# Minibinder edits against a Nitrosomonas helix-turn-helix motif

The starting minibinder covered a largely helical surface on a Nitrosomonas helix-turn-helix motif, where aliphatic and aromatic side chains lay among charged ones.

Target: MEKITDSSGNIFTDLGFNPEQSAIYTLRAELMSNLRKTIRERKWTQEEAAKVLNIGQSRVSDLMRGKWEKFSLDMLITLAIRVGKRIGITVV

Starting binder: MKIEELLKMSEKELGKYIVENEDEVKKNLEKLEKSEDIEYVEKLIKQFLKMLMKIYEKAKNSDDPRAKKIAEVAQELIMFLVEIYYEIKEKAQ

Predicted structure:
Amino acid sequence: MEKITDSSGNIFTDLGFNPEQSAIYTLRAELMSNLRKTIRERKWTQEEAAKVLNIGQSRVSDLMRGKWEKFSLDMLITLAIRVGKRIGITVV
Amino acid sequence: MKIEELLKMSEKELGKYIVENEDEVKKNLEKLEKSEDIEYVEKLIKQFLKMLMKIYEKAKNSDDPRAKKIAEVAQELIMFLVEIYYEIKEKAQ
């Protein structure tokens, strides 16, 4: 009988975070990655991104450098909406 | 220094090293995205994340400015590694 290993990809659970921490960290990581990708794909300068996001250029620099500790889930959702993304939540 | 060698350090040694060499560490981590051995790289990423999390948890509650800097850099590297991990997993699908 072959043993099937879970390949969910939730690295925070594998590291020992409890479920609520893992869910929050995962969402923040995904939103931040999506925002950074969006800014790169739209070829905005940091000044242009700052105007669209309605935040300072230093905050855009923090975002592009991956300083996740400076961005709460609430902030990342707000920024995602400002760049035209729709946010849906599925509760299972 | 290669990621495998960093994993042999004590937590105290690694905490000091990442503050002094953050850019070098990030460059070496980026090389992991190009590896053909996905399972090996995933294992390295998890091991490094585990060490960084221990460093972060010990340092984040300290009033010592040096410990605060260690916690700051550890957290930035944790997020950097998490993004690399997800990129590798996305490519493997």

All structures and binding changes were computed, with nothing measured at the bench. Each mutant was built on and compared with the best binder so far, called the parent. Edited residues always belong to the binder.

## 1. Leu49Pro/Glu72Arg/Glu76Asp

Leu49, in helix 3, packed against target Ile11 and Leu15. In helix 4, Glu76 lay against target Lys67, while Glu72 had no lasting partner. The mutant complex was predicted to be looser than the parent's. It could not be placed reliably; proline may have disrupted helix 3.

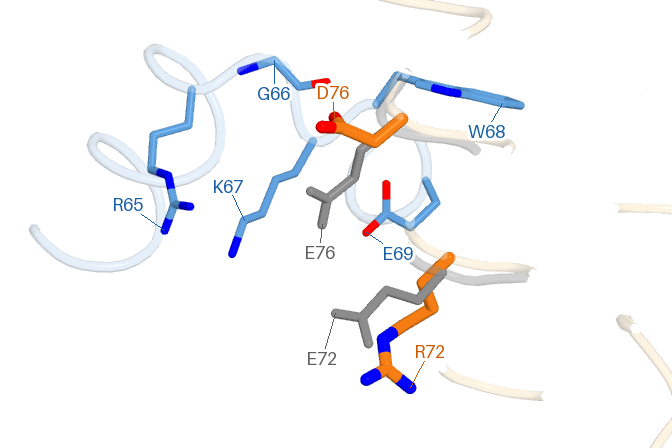
Glu76Asp and Glu72Arg overlaid on the parent's pose near target Lys67 and Glu69, with old side chains gray, new ones orange and target residues blue. Throughout, dashed lines are the polar contacts of just the one model drawn; the text goes by what most predictions agree on, which may be fewer bonds.

## 2. Gln75Ser/Tyr86Trp

In helix 4, Gln75 rested on target Trp68 and Glu69, and Tyr86 grazed target Asn10 and Thr26. Predicted binding was much higher, making this the parent. Ser75 added a hydrogen bond to target Glu69, and Trp86 settled on target Ala29 and Glu30. Either the close polar fit or the broader ring could have been responsible.

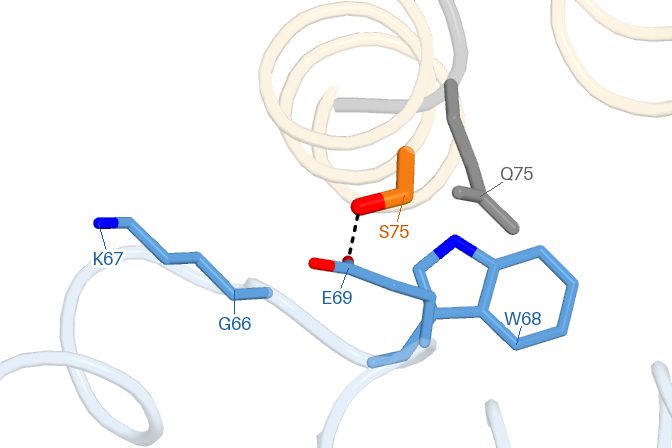
Gln75Ser beside target Trp68 and Glu69.

## 3. Ile78Leu

Ile78, in helix 4, sat against target Phe12 and Trp68. With leucine, affinity was expected to decrease. Leu78 only brushed Trp68, suggesting that isoleucine's branching suited this aromatic patch better.

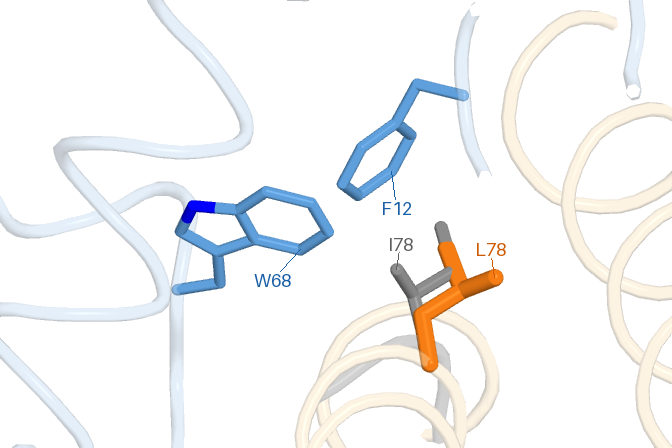
Ile78Leu with target Phe12 and Trp68.

## 4. Met53Phe

Met53, in helix 3, contacted target Phe12, Phe17 and Tyr25. Introducing phenylalanine brought a predicted improvement in binding, and the edit was kept. Phe53 retained those partners and reached target Leu15 and Trp68, probably filling the hydrophobic pocket more completely.

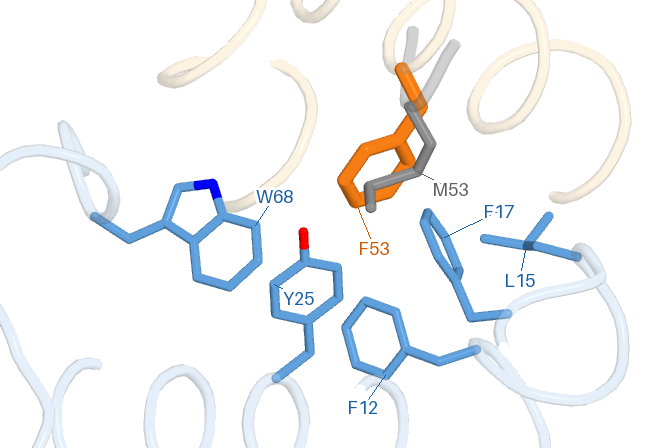
Met53Phe among target Phe12, Leu15, Phe17, Tyr25 and Trp68.

## 5. Glu22Ala/Glu72Arg

Glu22, in helix 2, had no persistent contact in this parent, whereas Glu72 formed salt bridges with target Lys67 and Lys70. Modelled binding got worse. Ala22 stayed unengaged, and Arg72 put positive charge beside those lysines, so repulsion was a plausible cause.

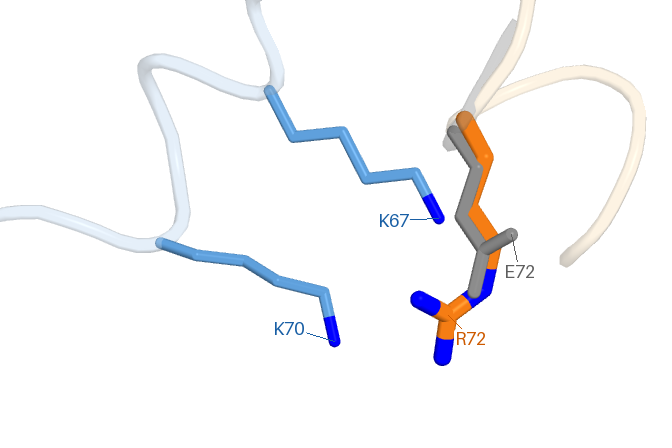
Glu72Arg near target Lys67 and Lys70.

## 6. Leu49Val/Glu72Ser

Leu49 spanned target Ile11 and Leu15, and Glu72 paired with target Lys67 and Lys70. The variant performed worse than the parent in the predictions. Val49 reached only Leu15, and Ser72 merely skimmed Lys67. Thinner packing or the lost salt bridges could have explained the drop.

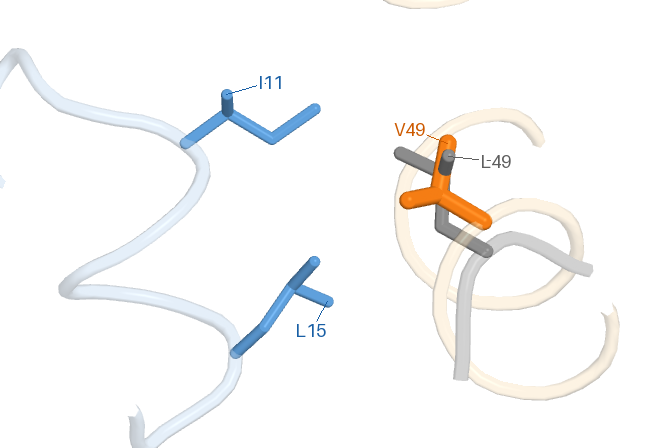
Leu49Val beside target Ile11 and Leu15.

## 7. Glu22Gln/Leu49Lys/Glu83Met

Glu22 was unengaged, and Leu49 covered target Ile11 and Leu15. Glu83, in helix 4, made a hydrogen bond to target Ser33 and a salt bridge to target Arg36. The complex was predicted to be far looser, and no dependable pose emerged. Lysine probably suited the hydrophobic patch poorly, and methionine could not replace glutamate's polar bonds.

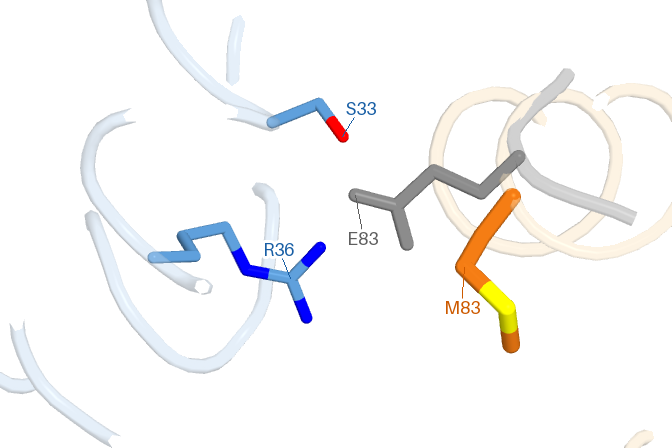
Glu83Met overlaid on the parent's pose near target Ser33 and Arg36.

## 8. Lys50Glu/Ser75Leu

Lys50, in helix 3, leaned on target Leu15, and Ser75 hydrogen-bonded to target Glu69. Computed binding was much lower. The binder shifted: Leu75 met target Phe17 and Tyr25, Glu50 hardly reached Leu15, and binder Lys46 lost its salt bridge to target Asp14. Leucine may have been too bulky for serine's polar site.

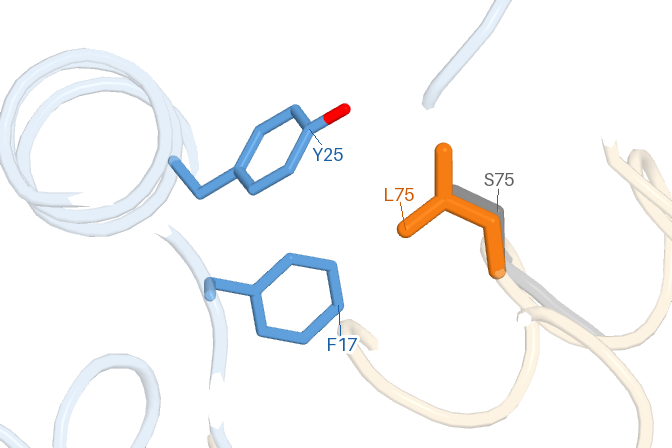
Ser75Leu near target Phe17 and Tyr25, with the old binder overlaid on the new pose.

## 9. Glu72Ser/Met79Phe/Tyr85His

All three positions lay in helix 4. Glu72 paired with target Lys67 and Lys70, Met79 contacted target Ala29, Met32, Ser33, Gly66 and Trp68, and Tyr85 touched target Ile11. Affinity was expected to increase, and this became the parent.

Phe79 extended methionine's footprint to target Arg36, His85 stayed on Ile11, and binder Ser75 gained a backbone hydrogen bond to Trp68. Ser72 gave up the salt bridges. Fuller packing at 79 may have helped, though no edit was tested alone.

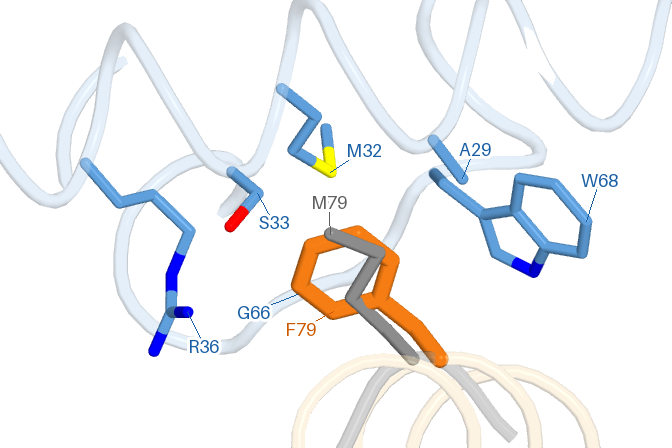
Met79Phe among target Ala29, Met32, Ser33, Arg36, Gly66 and Trp68.

## 10. Ile78Tyr/Trp86Arg

Ile78 lay against target Trp68, and Trp86 covered target Ala29 and Glu30. These edits brought a steep predicted decline in binding. Arg86 left that patch to hydrogen-bond with target Ser33. Tyr78 spread onto target Phe12 and Leu15 while binder Phe53 lost them, suggesting crowding within the pocket.

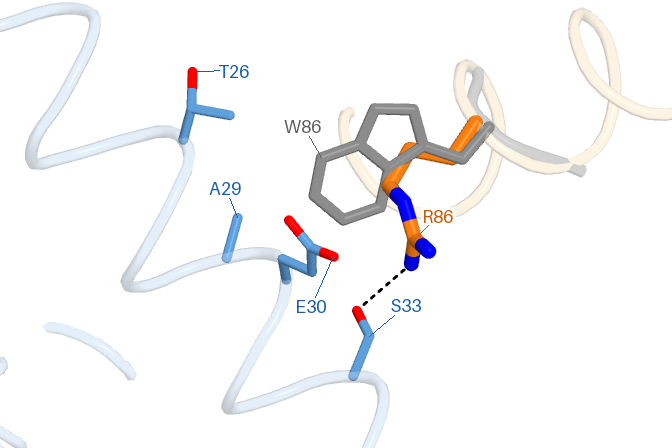
Trp86Arg near target Ala29, Glu30 and Ser33.

## 11. Tyr56Phe

Tyr56, in helix 3, grazed target Glu69. Modelled binding stayed about where it was, and the parent was retained. Phe56 packed more fully on Glu69, while binder Ser75 lost its backbone bond to target Trp68. The hydroxyl seemed dispensable.

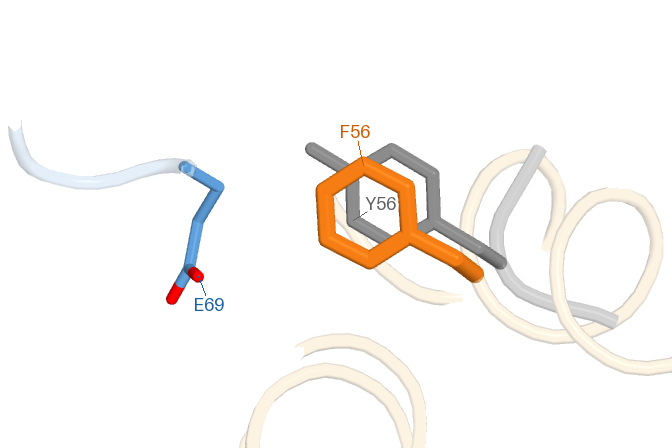
Tyr56Phe beside target Glu69.

## 12. Ser72Asp/Phe79Trp/His85Tyr

Ser72 brushed target Lys67 and Glu69, Phe79 sat between target Met32, Trp68 and their neighbours, and His85 touched target Ile11. The variant was predicted to perform far worse than the parent. Trp79 and Tyr85 kept the same partners, while Asp72 paired with Lys67 but approached the like-charged Glu69. Binder Glu76 lost its salt bridge to Lys67, and binder Glu83 its hydrogen bond to target Ser33, perhaps because tryptophan crowded the site.

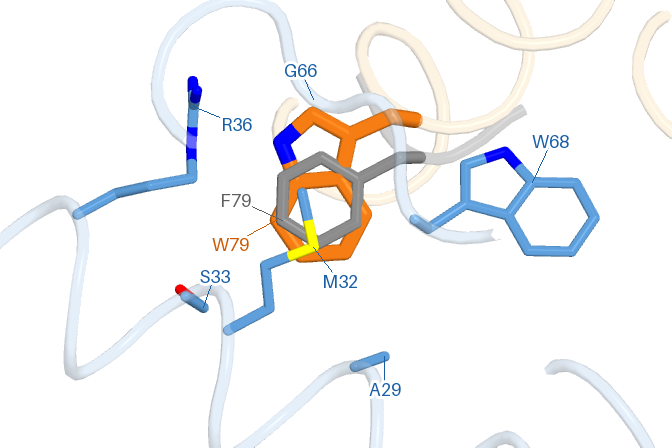
Phe79Trp among target Met32, Arg36 and Trp68.

## 13. Lys2Ile/Ala92Met

Neither Lys2, in the opening loop, nor Ala92, at the end of helix 4, engaged the target consistently. The modelled complex was about as tight as the parent's, so the edits were dropped. The new side chains also found no partners, which probably explained the result.

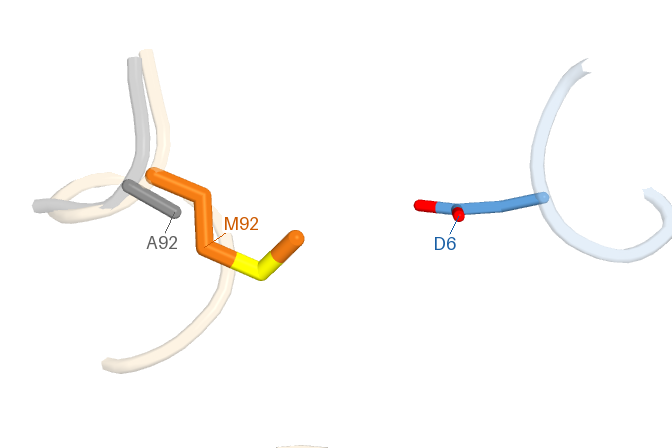
Ala92Met with target Asp6.

## 14. Phe53Lys/Phe79Trp

Phe53 nestled among target Phe12, Leu15, Phe17 and Tyr25, and Phe79 occupied the site around target Met32 and Trp68. Predicted binding was much lower. The binder moved, leaving Lys53 on Phe17 alone and Trp79 on just target Ala29 and Trp68. Charge in a hydrophobic pocket and an oversized ring were both plausible causes.

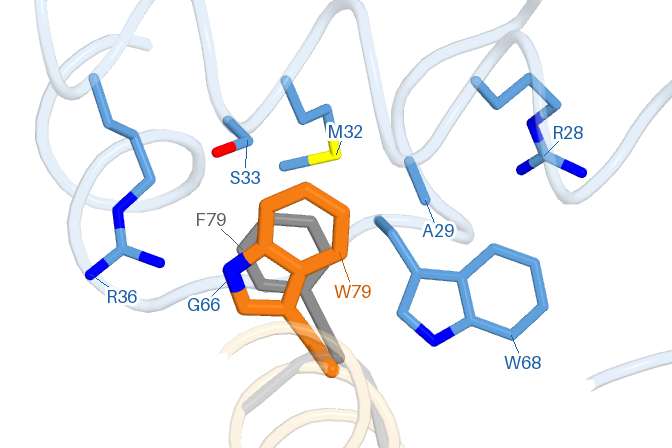
Phe79Trp near target Ala29, Met32 and Trp68.

## 15. Lys26Met/Lys89Glu

Lys26, in helix 2, skimmed target Arg65, and Lys89, in helix 4, skimmed target Ile4 and Thr5. Affinity was expected to stay roughly put, and the parent stood. Neither replacement held a contact, so these positions appeared peripheral.

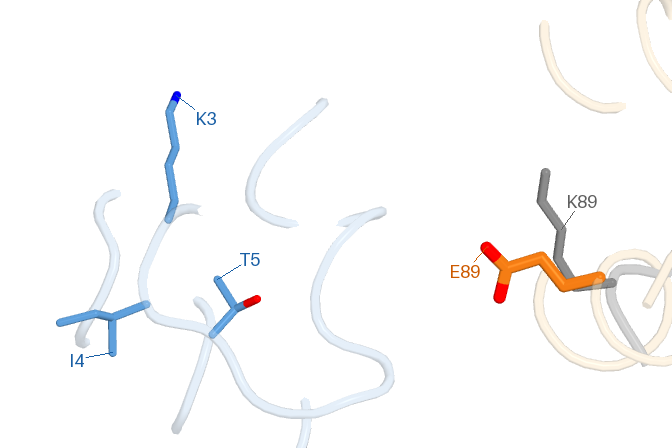
Lys89Glu near target Lys3, Ile4 and Thr5.

## 16. Phe53Tyr/Lys89Ser

Phe53 filled the pocket of target Phe12, Leu15, Phe17 and Tyr25, while Lys89 brushed target Ile4 and Thr5. The result was a large decline in computed binding. Tyr53 kept only Phe17, and Ser89 was unengaged. Since position 89 had tolerated glutamate, a poorly accommodated hydroxyl at 53 was the likelier cause.

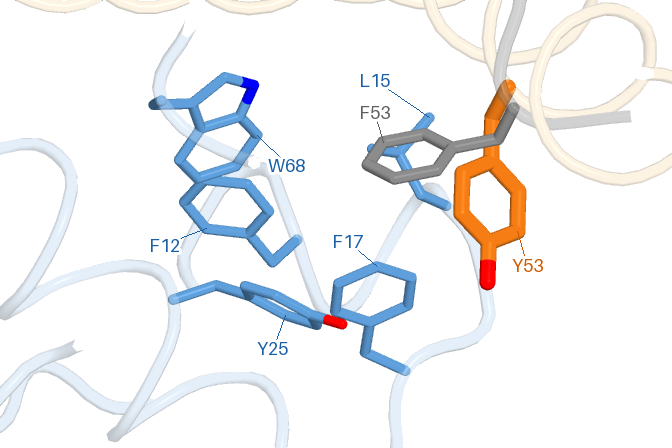
Phe53Tyr with target Phe12, Leu15, Phe17 and Tyr25.

## 17. Phe53His/Lys89Gln

The same pocket-filling Phe53 and peripheral Lys89 were replaced. Predicted binding got much worse. His53 touched only target Phe17, Gln89 had no steady partner, and binder Ile78 lost target Trp68. Histidine was probably too polar and small for the pocket.

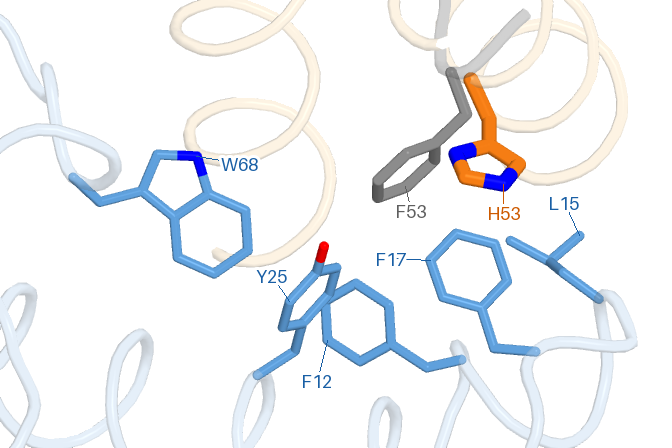
Phe53His with target Phe12, Leu15, Phe17 and Tyr25.

## The best design and what the target wants

Mutant 9 was the best overall, carrying Met53Phe/Glu72Ser/Gln75Ser/Met79Phe/Tyr85His/Tyr86Trp. It had a confidently modelled interface and was predicted to bind far better than the starting binder.

Final binder: MKIEELLKMSEKELGKYIVENEDEVKKNLEKLEKSEDIEYVEKLIKQFLKMLFKIYEKAKNSDDPRAKKIASVASELIFFLVEIHWEIKEKAQ

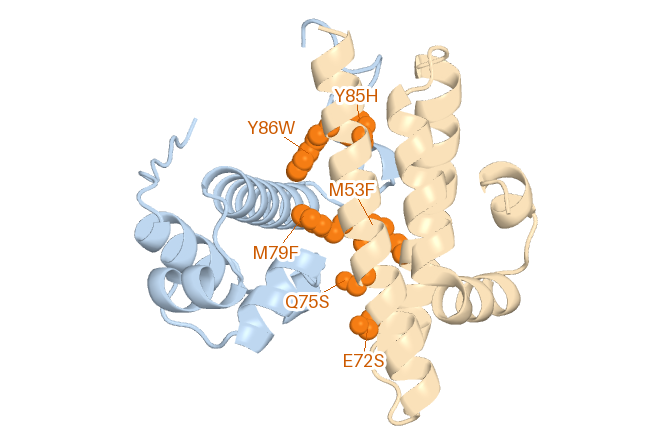
The final complex, with the target pale blue, the binder pale orange and side chains that differ from the start as orange spheres.

The predictions favored a closely fitted hydrophobic core on binder helices 3 and 4. Single edits supported Phe53 in the target's Phe12/Leu15/Phe17/Tyr25 pocket and Ile78 against target Trp68. Combined edits pointed to Leu49 on target Ile11 and Leu15, Phe79 between target Met32 and Trp68, and Trp86 over target Ala29 and Glu30.

Around that core, the favored design placed a small hydrogen-bonding Ser75 by target Trp68 and Glu69. It also matched charges: binder Lys46 with target Asp14, Glu83 with target Arg36, and Glu22 and Glu76 with the target's Arg65/Lys67 patch.

The predictions argued against polar or charged residues at 53, leucine or tyrosine at 78, and, less directly, proline, valine or lysine at 49, arginine at 72 or 86, leucine at 75 and tryptophan at 79. The edits tried at 2, 26, 56 and 92, and glutamate at 89, made little predicted difference.